This site on a DUF2625 domain-containing protein from Myxococcaceae posed a problem of mixed chemistry. Aromatic side chains, glycines and strand backbone lay among many charged groups, mostly acidic, so a binder had to cover greasy surface without stranding polar atoms. All structures and binding outcomes here were computed, not measured.

Target: MRSLEALLETEDPAWPLVREWLGSASNPVEVLPRDEAATGEVLHQLQVTTRSPLGAVAYETGGLLVDGGWLRILGGAGPRMRGNLATWNALGPHPAVASTRGVLLVAHDVVGGFFALDGGALGEGRGGAFYFAPDTLRWEDLGRGYSDLLAFFLGGDLAGFYSAYRAAGWSEAASRLSPDEGFSLHPPLWTAEGKDLTRVSRRPVPMTELLALQLDLARQFDGDES

Starting nanobody: QVQLQESGGGLVQAGGSLRLSCAASGRTDSIFAMGWFRKAPGKEREFVAAINLSDGSTYYADSVKGRFAFSRDNAKNTVYLQMNSLKPEDTAVYYCVASPFLGKNPRVLERGAYWGQGTQVTVSS

Folding the sequences together gives this model.
């Protein structure tokens, strides 16, 4: 494993570029404070340099809340969001998940969507971005990398992206969640009944329970050959 | 913030050809792919074709492979769908899409996509 000093040592850190993107963001974004005592620990566990936008977010932030907290970009350690790039990826002493299974989770949303970079379990293992869609229970290859995904979060059309998953009042309800919570939806979005969002109820749950449930359901629906 | 203008639809006899156009305007700097979907009465909307604007790669639904050809004008943010050997089954409203995403499953085009108004293609026997 490379030392933290080696991971931080670069003439070309990405944080200034990420800050430029944040300053020009067309979507509302809140940069969560990092835990100054623990900020290097997540970067060291992750083993990425600060030359990358991923490393910059991991080191310089305790995560990012986008669109009033609807979308949460995982960062380093911080007091506002317990889940981070280490805990969500089974790194360090307090993992949120048992294993990552060849992906790197990088963001989640309140309706149970997850964004990941592919380490080989989803595609060719080239770090491409995938979205676990709560309305299909499938990982969808987005065809882009982390930097493009981050730029989309900050400047892209999130209202359009979530148009099928967000009814009136849901943004306000989402703003009251902890960044570590999402909605258990009844009926679920992947059902015919769940397509009428005016009839879908929401209950706050930990994102860890939501991921576990949805991955289990995805296995059941694909697992008629098992 | 992105506007799509389709043209080129119409009525054609079976075996004939049409060329659809879709011009993108507005904030096009985030568009990674463009494509076409179609909706026939009584059917769900289906993928027809896509182009990756970064590398020019094209993708086609099996039902149109070998008959339809996608191309673009690099200078105009305009894409074209040449439709040859048209069949009555190709009758539909054709929608242009512009998307920040394109993966191995072309349904990903629909994520965060901008849509045109649609253009009717009618293939008579």
């Amino acid at each position: 494993m490379r030392s933290l000093e080696a991971l931080l040592e670069t003439e070309d850190p990405a944080w200034p570029l990420v800050r430029e993107w944040l300053g020009s963001a067309s979507n509302p974004v809140e940069v969560l404070p990092r835990d100054e005592a623990a900020t290097g620990e997540v970067l060291h566990q992750l083993q990425v340099t600060t030359r990358s936008p991923l490393g910059a977010v991991a080191y310089e932030t305790g995560g990012l809340l986008v669109d009033g907290g609807w979308l949460r970009i995982l960062g380093g350690a911080g007091p506002r969001m317990r889940g981070n790039l280490a805990t969500w990826n089974a790194l360090g002493p307090h993992p949120a998940v048992a294993s990552t299974r060849g992906v790197l989770l990088v963001a989640h949303d309140v309706v149970g969507g997850f964004f990941a970079l592919d380490g080989g379990a989803l595609g060719e293992g080239r770090g491409g971005a995938f979205y676990f869609a709560p309305d299909t229970l499938r990982w969808e290859d987005l065809g882009r990398g982390y930097s493009d995904l981050l730029a989309f979060f900050l400047g892209g059309d999130l209202a359009g992206f979530y148009s099928a998953y967000r009814a009136a009042g849901w943004s306000e309800a989402a703003s009251r969640l902890s960044p570590d919570e999402g909605f258990s939806l009844h009926p679920p979005l992947w059902t015919a009944e769940g397509k009428d969002l005016t009839r879908v109820s929401r209950r706050p749950v930990p994102m860890t329970e939501l991921l576990a449930l949805q991955l289990d359901l995805a296995r059941q629906f694909d697992g008629d050959e098992s | 913030q992105v506007q799509l203008q389709e043209s080129g639809g119409g009525l054609v006899q079976a075996g004939g050809s049409l060329r659809l156009s879709c011009a993108a305007s507005g904030r096009t700097d985030s568009i990674f792919a463009m494509g076409w979907f179609r909706k026939a009465p009584g059917k769900e909307r289906e993928f027809v074709a896509a182009i990756n604007l970064s590398d020019g790669s094209t993708y086609y639904a099996d039902s149109v492979k070998g008959r339809f050809a996608f191309s673009r004008d690099n200078a105009k943010n305009t894409v074209y769908l040449q439709m040859n050997s048209l069949k009555p089954e190709d009758t539909a409203v054709y929608y242009c899409v512009a998307s920040p995403f394109l993966g191995k499953n072309p349904r990903v085009l629909e994520r965060g996509a901008y849509w045109g108004q649609g253009t009717q293609v009618t293939v008579s026997s």

Numbering runs sequentially along each chain, not by an antibody scheme. Residues named here with numbers below 120 are the binder's, and the rest are the target's.

At the start, CDR3 supplied most of the interface. Its Phe101 lay against the target's Leu142, Arg144, Phe152 and Phe161, while Arg111 formed salt bridges with Asp135 and Glu140. Each step was compared with the working design, the best so far.

## Step 1: CDR1 and CDR3

F32L/F101L/R107K/V108I was flagged for a large predicted affinity loss, and no reliable binding pose emerged. Phe32 had rested against the target's Arg144 and Val108 along Glu140 to Leu142, while Arg107 had no stable partner. Shrinking Phe101 may have underfilled its hydrophobic patch, but no mutation was isolated.

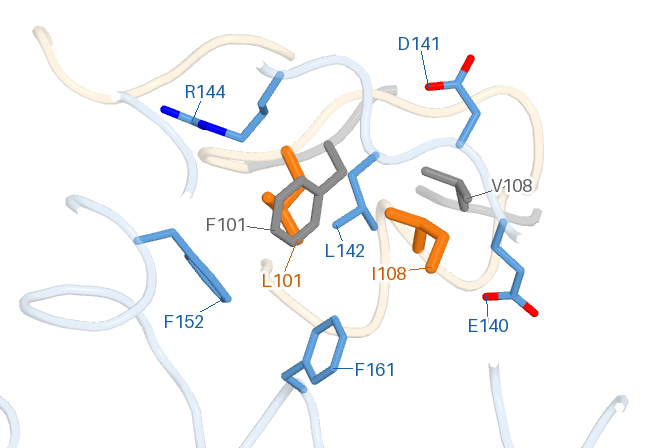
F101L and V108I near the target's Leu142, Phe152 and Phe161, with old side chains gray, new ones orange and target residues blue. Dashes in these pictures mark polar contacts in a single prediction; only those that persist from model to model count as bonds in the text.

## Step 2: Position 30

Computed against the working design, S30Y was positive for binding and was kept. Ser30 in CDR1 had made no lasting contact, whereas tyrosine reached the target's Ala151, Gly155 and Gly156. Such small residues leave flat surface that a ring can cover, which probably outweighed Val108 losing touch with Glu140.

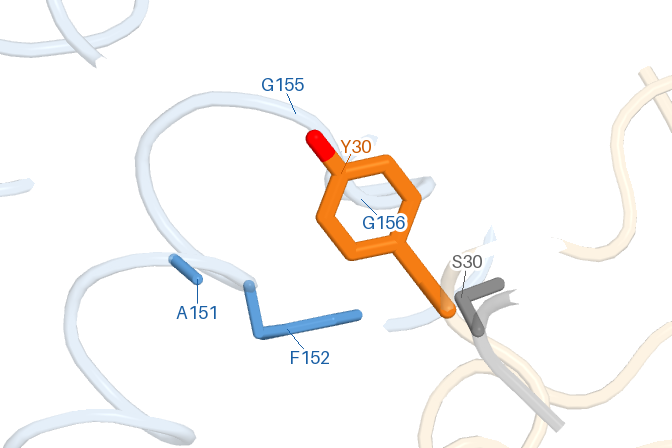
S30Y beside the target's Ala151, Phe152, Gly155 and Gly156.

## Step 3: Position 112

Where G112N was made, predicted affinity fell sharply and the pose became uncertain. Gly112 in CDR3 had just grazed the target's Asp157, Gly160 and Phe161. A side chain may have lacked room there, or the loop may have needed glycine's backbone freedom.

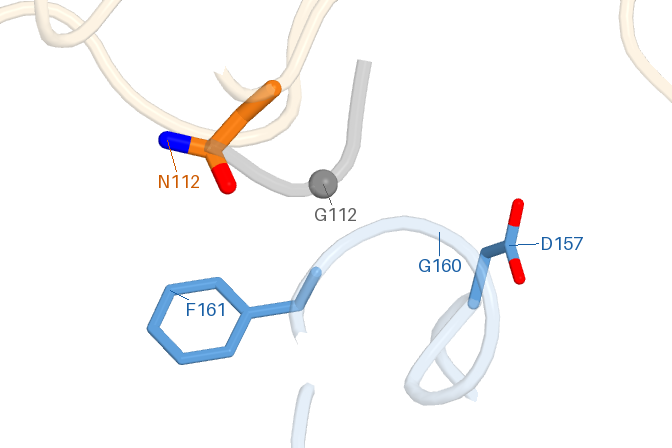
G112N near the target's Asp157, Gly160 and Phe161.

## Step 4: Position 102

L102F was flagged for a predicted affinity loss. Its backbone kept the hydrogen bond to the target's Leu142 and added one to Gly143, while Tyr30 lost contact with Ala151. The ring gained no packing of its own, but the contacts did not clearly explain the decline.

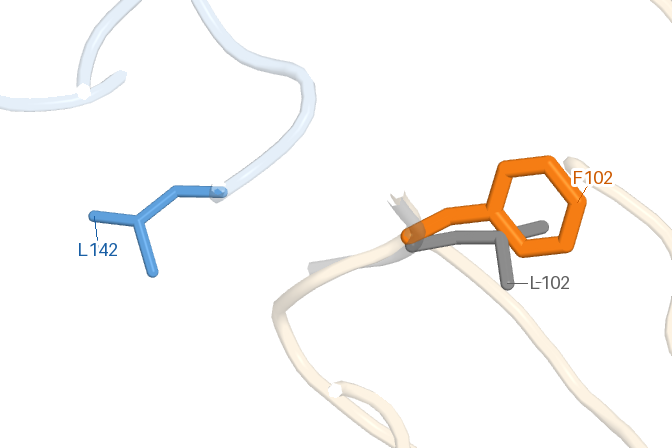
L102F beside the target's Leu142.

## Step 5: Position 100

P100L computed as strongly negative for binding, with no dependable pose. Pro100 had sat against the target's Phe152 and hydrogen-bonded through its backbone to Arg144. Leucine is also hydrophobic, so proline's compactness or rigidity was probably what mattered.

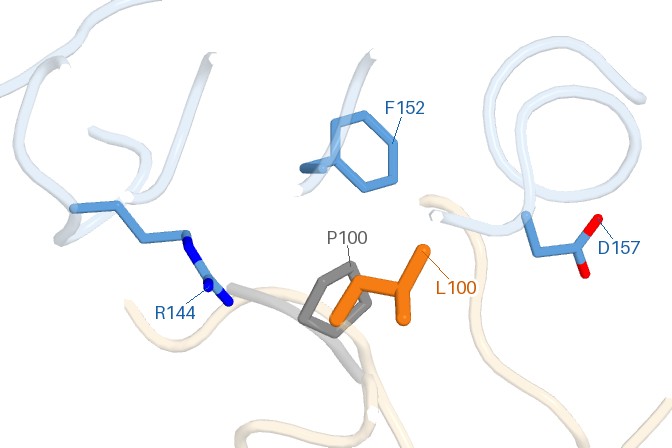
P100L near the target's Arg144, Phe152 and Asp157.

## Step 6: Across CDR3

With P100E/F101D/L102A/G112S, modelled affinity dropped steeply and the binder could not be placed reliably. Carboxylates replaced the rings that had met the target's Phe152, and burying charge on hydrophobic surface is costly. The changes at Leu102 and Gly112 could also have contributed.

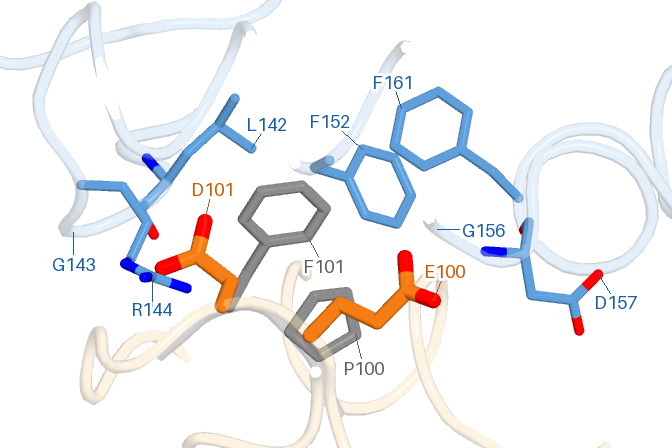
P100E and F101D, laid onto the earlier design's pose, near the target's Leu142, Arg144, Phe152 and Phe161.

## Step 7: Positions 30 and 112

Y30L/G112V drew a flag for a large predicted loss and gave no trustworthy pose. It removed the ring covering the target's Gly155 and Gly156 and put a branched side chain near Phe161. Either could have hurt, though step 3 made Gly112 a suspect.

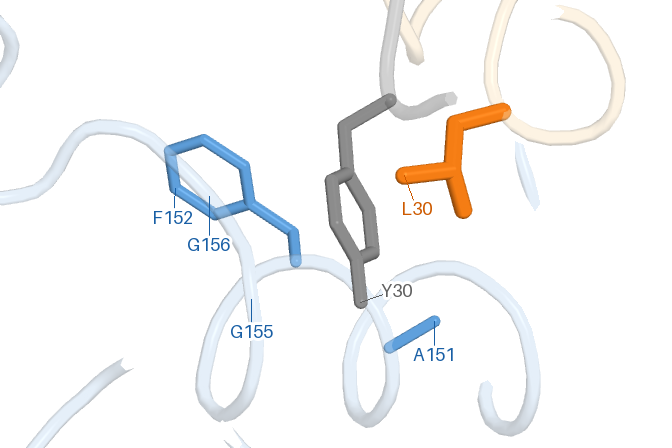
Y30L beside the target's Ala151, Phe152, Gly155 and Gly156.

## Step 8: Polar substitutions

Against the working design, F32Q/G103N/V108R/Y114N computed as strongly negative, without a settled pose. Phe32, Val108 and Tyr114 had leaned on the target's Arg144, Leu142 and Asp157, respectively, and Gly103 had skimmed Asp141 and Gly143. Lost packing or crowding was plausible, but the causes could not be separated.

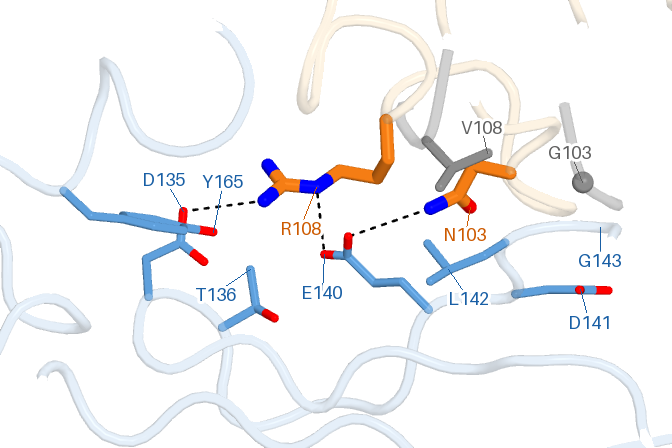
V108R and G103N near the target's Glu140, Asp141, Leu142 and Gly143.

## Step 9: Position 112

Where G112D was made, expected affinity plunged and no credible pose remained. The target's Asp157 may have repelled the new carboxylate. Yet neutral asparagine had also fared badly, as had the combinations containing serine or valine, suggesting a need for glycine itself.

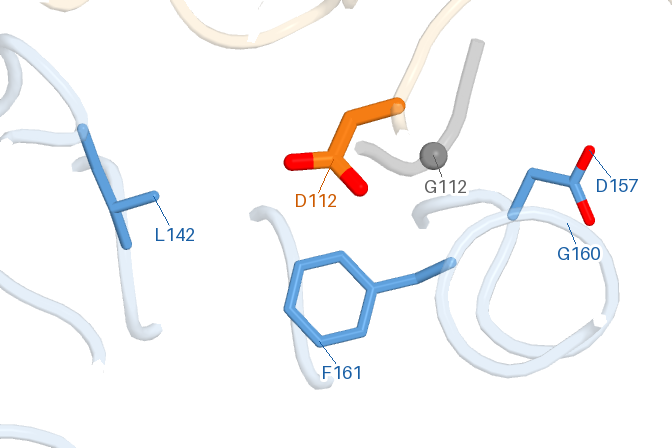
G112D near the target's Leu142, Asp157, Gly160 and Phe161.

## Step 10: All three CDRs

F32L/S54K/L102F/V108G was flagged for a predicted affinity gain and became the working design. In CDR2, Lys54 formed a salt bridge with the target's Asp148, where serine had had no partner. Leu32 met Gly143 instead of Arg144, Phe102 kept the backbone bond to Leu142, and Gly108 gave up Leu142, only brushing Asp141.

Elsewhere, Tyr30 gained a backbone hydrogen bond to Arg144 and Gln1 touched Asp157, although Arg111 lost its hydrogen bond to Tyr165 and Arg107 approached the like-charged Arg138. The salt bridge was an appealing but untested explanation. L102F had been unfavorable alone, so its effect either depended on context or was outweighed.

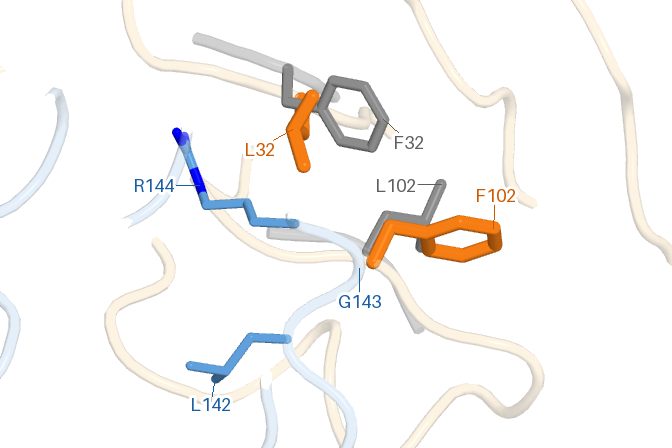
F32L and L102F beside the target's Leu142, Gly143 and Arg144.

## Step 11: Positions 103 and 111

G103Y/R111V computed as strongly negative for binding, leaving the pose unresolved. Valine could not reproduce Arg111's salt bridges to the target's Asp135 and Glu140, and was probably too short for Phe161. Tyrosine also added bulk where Gly103 had passed close to Asp141 and Gly143.

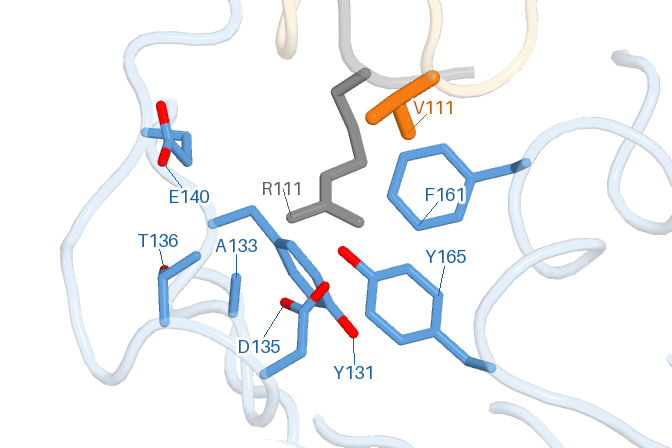
R111V near the target's Asp135, Glu140, Phe161 and Tyr165.

## Step 12: Positions 103 and 111

With G103S/R111Y, predicted affinity again fell sharply, with no convincing pose. Serine was a modest addition, and tyrosine offered bulk but no charge for the target's acids. This pointed toward the missing arginine, although Gly103 had changed both times.

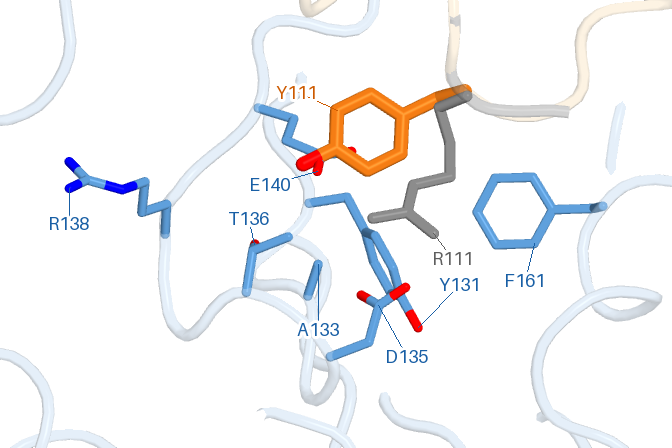
R111Y, laid onto the earlier design's pose, near the target's Asp135, Glu140 and Phe161.

## Step 13: Positions 106 and 110

P106E/E110K earned a flag for a predicted gain and was carried forward. Neither CDR3 position held a persistent target contact before or after. However, Asn105 now lay against the target's Asp141 and hydrogen-bonded to the backbone of Trp139 and Asp141. The benefit was probably indirect, perhaps through a reshaped loop.

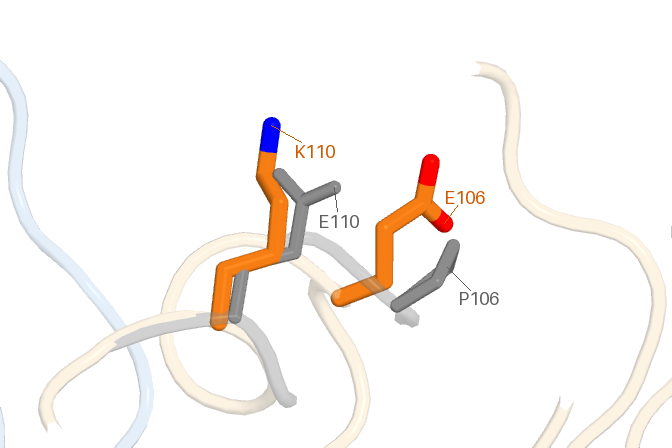
P106E and E110K, with no target residue close enough to be drawn.

## Step 14: CDR1 and CDR3

Computed against the new working design, Y30H/L32H/F101S/Y114K was strongly negative. Ser101 only skimmed the target's Leu142 and Phe161, probably leaving the hydrophobic patch underfilled. His30 reached Gly156 and Asp157 but lost Arg144, Phe152 and Gly155, and Lys114 lost tyrosine's hydrogen bond to Asp157. His32 bonded to the Gly143 backbone, while Asn105 and Arg107 each surrendered a bond to the target's strand.

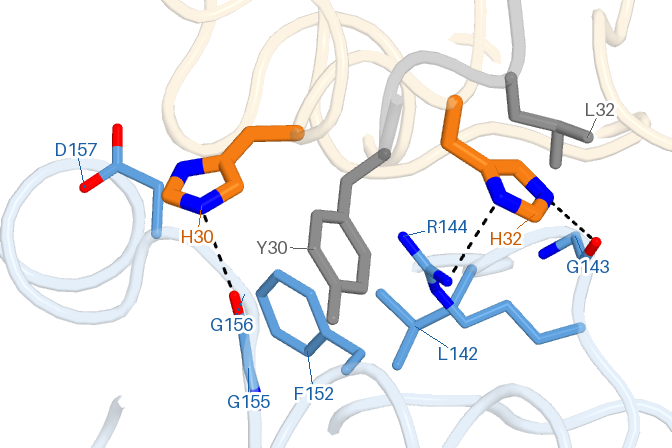
Y30H and L32H near the target's Gly143, Arg144, Gly156 and Asp157.

## Step 15: Positions 30 and 103

Where Y30F/G103Q was made, modelled affinity slipped. Phe30 kept tyrosine's contacts and added the target's Ala151, and Arg111 regained its bond to Tyr165. Gln103 bonded to the Asp141 backbone, but Lys104 and Asn105 lost their bonds to Asp141, and Asn105 also released Trp139. Glutamine may have displaced its neighbors, though the missing tyrosine hydroxyl could not be excluded.

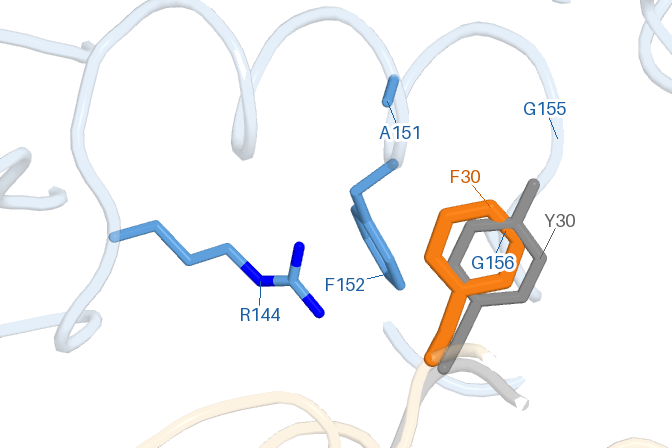
Y30F beside the target's Arg144, Ala151, Phe152, Gly155 and Gly156.

## Step 16: Positions 30 and 101

Y30N/F101M was flagged for a large predicted loss. Asn30 kept the backbone bond to the target's Arg144 but no longer covered Phe152, Gly155 or Gly156. Met101 reached the same residues as phenylalanine, perhaps less snugly. Arg111 bonded to Tyr165, but Asn105 and Arg107 each lost a strand hydrogen bond. Removing both rings probably weakened the packing, in unknown shares.

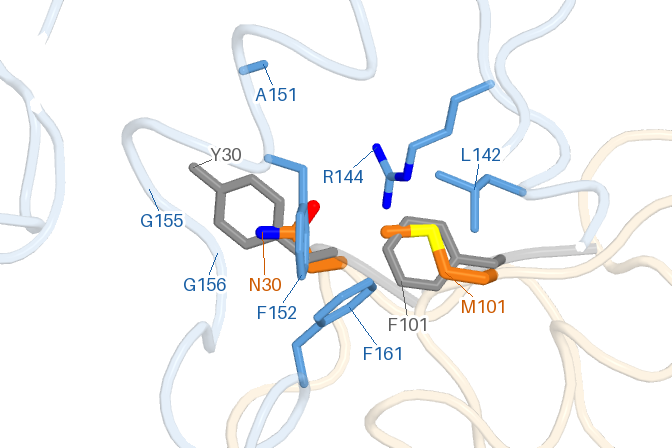
F101M and Y30N near the target's Leu142, Phe152, Gly155 and Phe161.

## Step 17: Positions 105 and 107

N105S/R107S computed as about flat for binding and was not adopted. Ser105 lost asparagine's contacts. Ser107 bonded to the target's Asp141 backbone, whereas arginine had bonded to Trp139 and lain against Arg138 and Glu140. Relief of repulsion from Arg138, with the new bond, may have offset the losses.

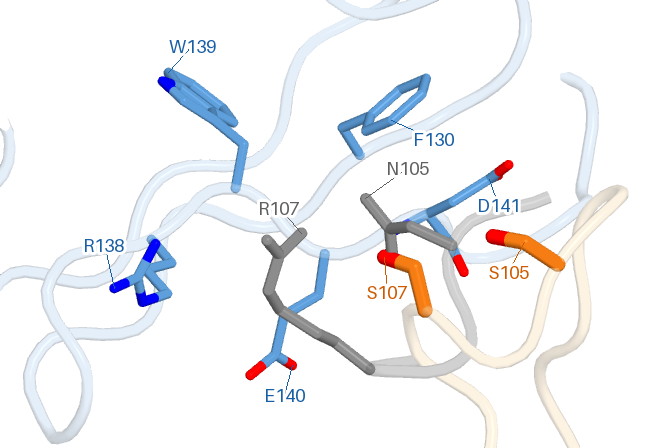
R107S and N105S along the target's Arg138, Trp139, Glu140 and Asp141.

## What the target wanted

The best design came from step 13 and carried S30Y/F32L/S54K/L102F/V108G/P106E/E110K. Its predicted binding was far better than the start's, with a confidently modelled interface.

Final nanobody: QVQLQESGGGLVQAGGSLRLSCAASGRTDYILAMGWFRKAPGKEREFVAAINLKDGSTYYADSVKGRFAFSRDNAKNTVYLQMNSLKPEDTAVYYCVASPFFGKNERGLKRGAYWGQGTQVTVSS

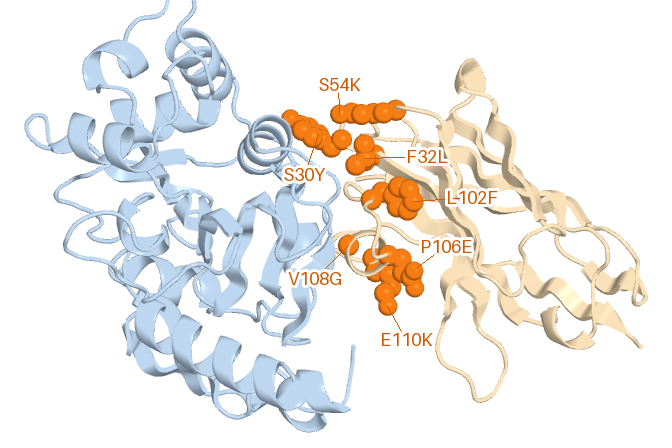
The final complex, with the target pale blue, the binder pale orange and side chains that differ from the start as orange spheres.

The predictions favored an aromatic ring at binder position 30, best tyrosine, over the target's Gly155 and Gly156, together with Pro100 against Phe152 and Glycine at 112. These were supported by single mutations. Combined changes also favored Phe101 in the Leu142, Phe152 and Phe161 patch, Arg111 facing Asp135 and Glu140, Lys54 facing Asp148, and glycine at 103.

Backbone hydrogen bonds from binder positions 30, 100 and 102 to the target's Arg144 and Leu142 completed the core, while 105 and 107 tolerated paired serines. The predictions argued against adding a side chain at 112, replacing Pro100, removing the charge at 111, or trading the rings at 30 and 101 for small or polar groups.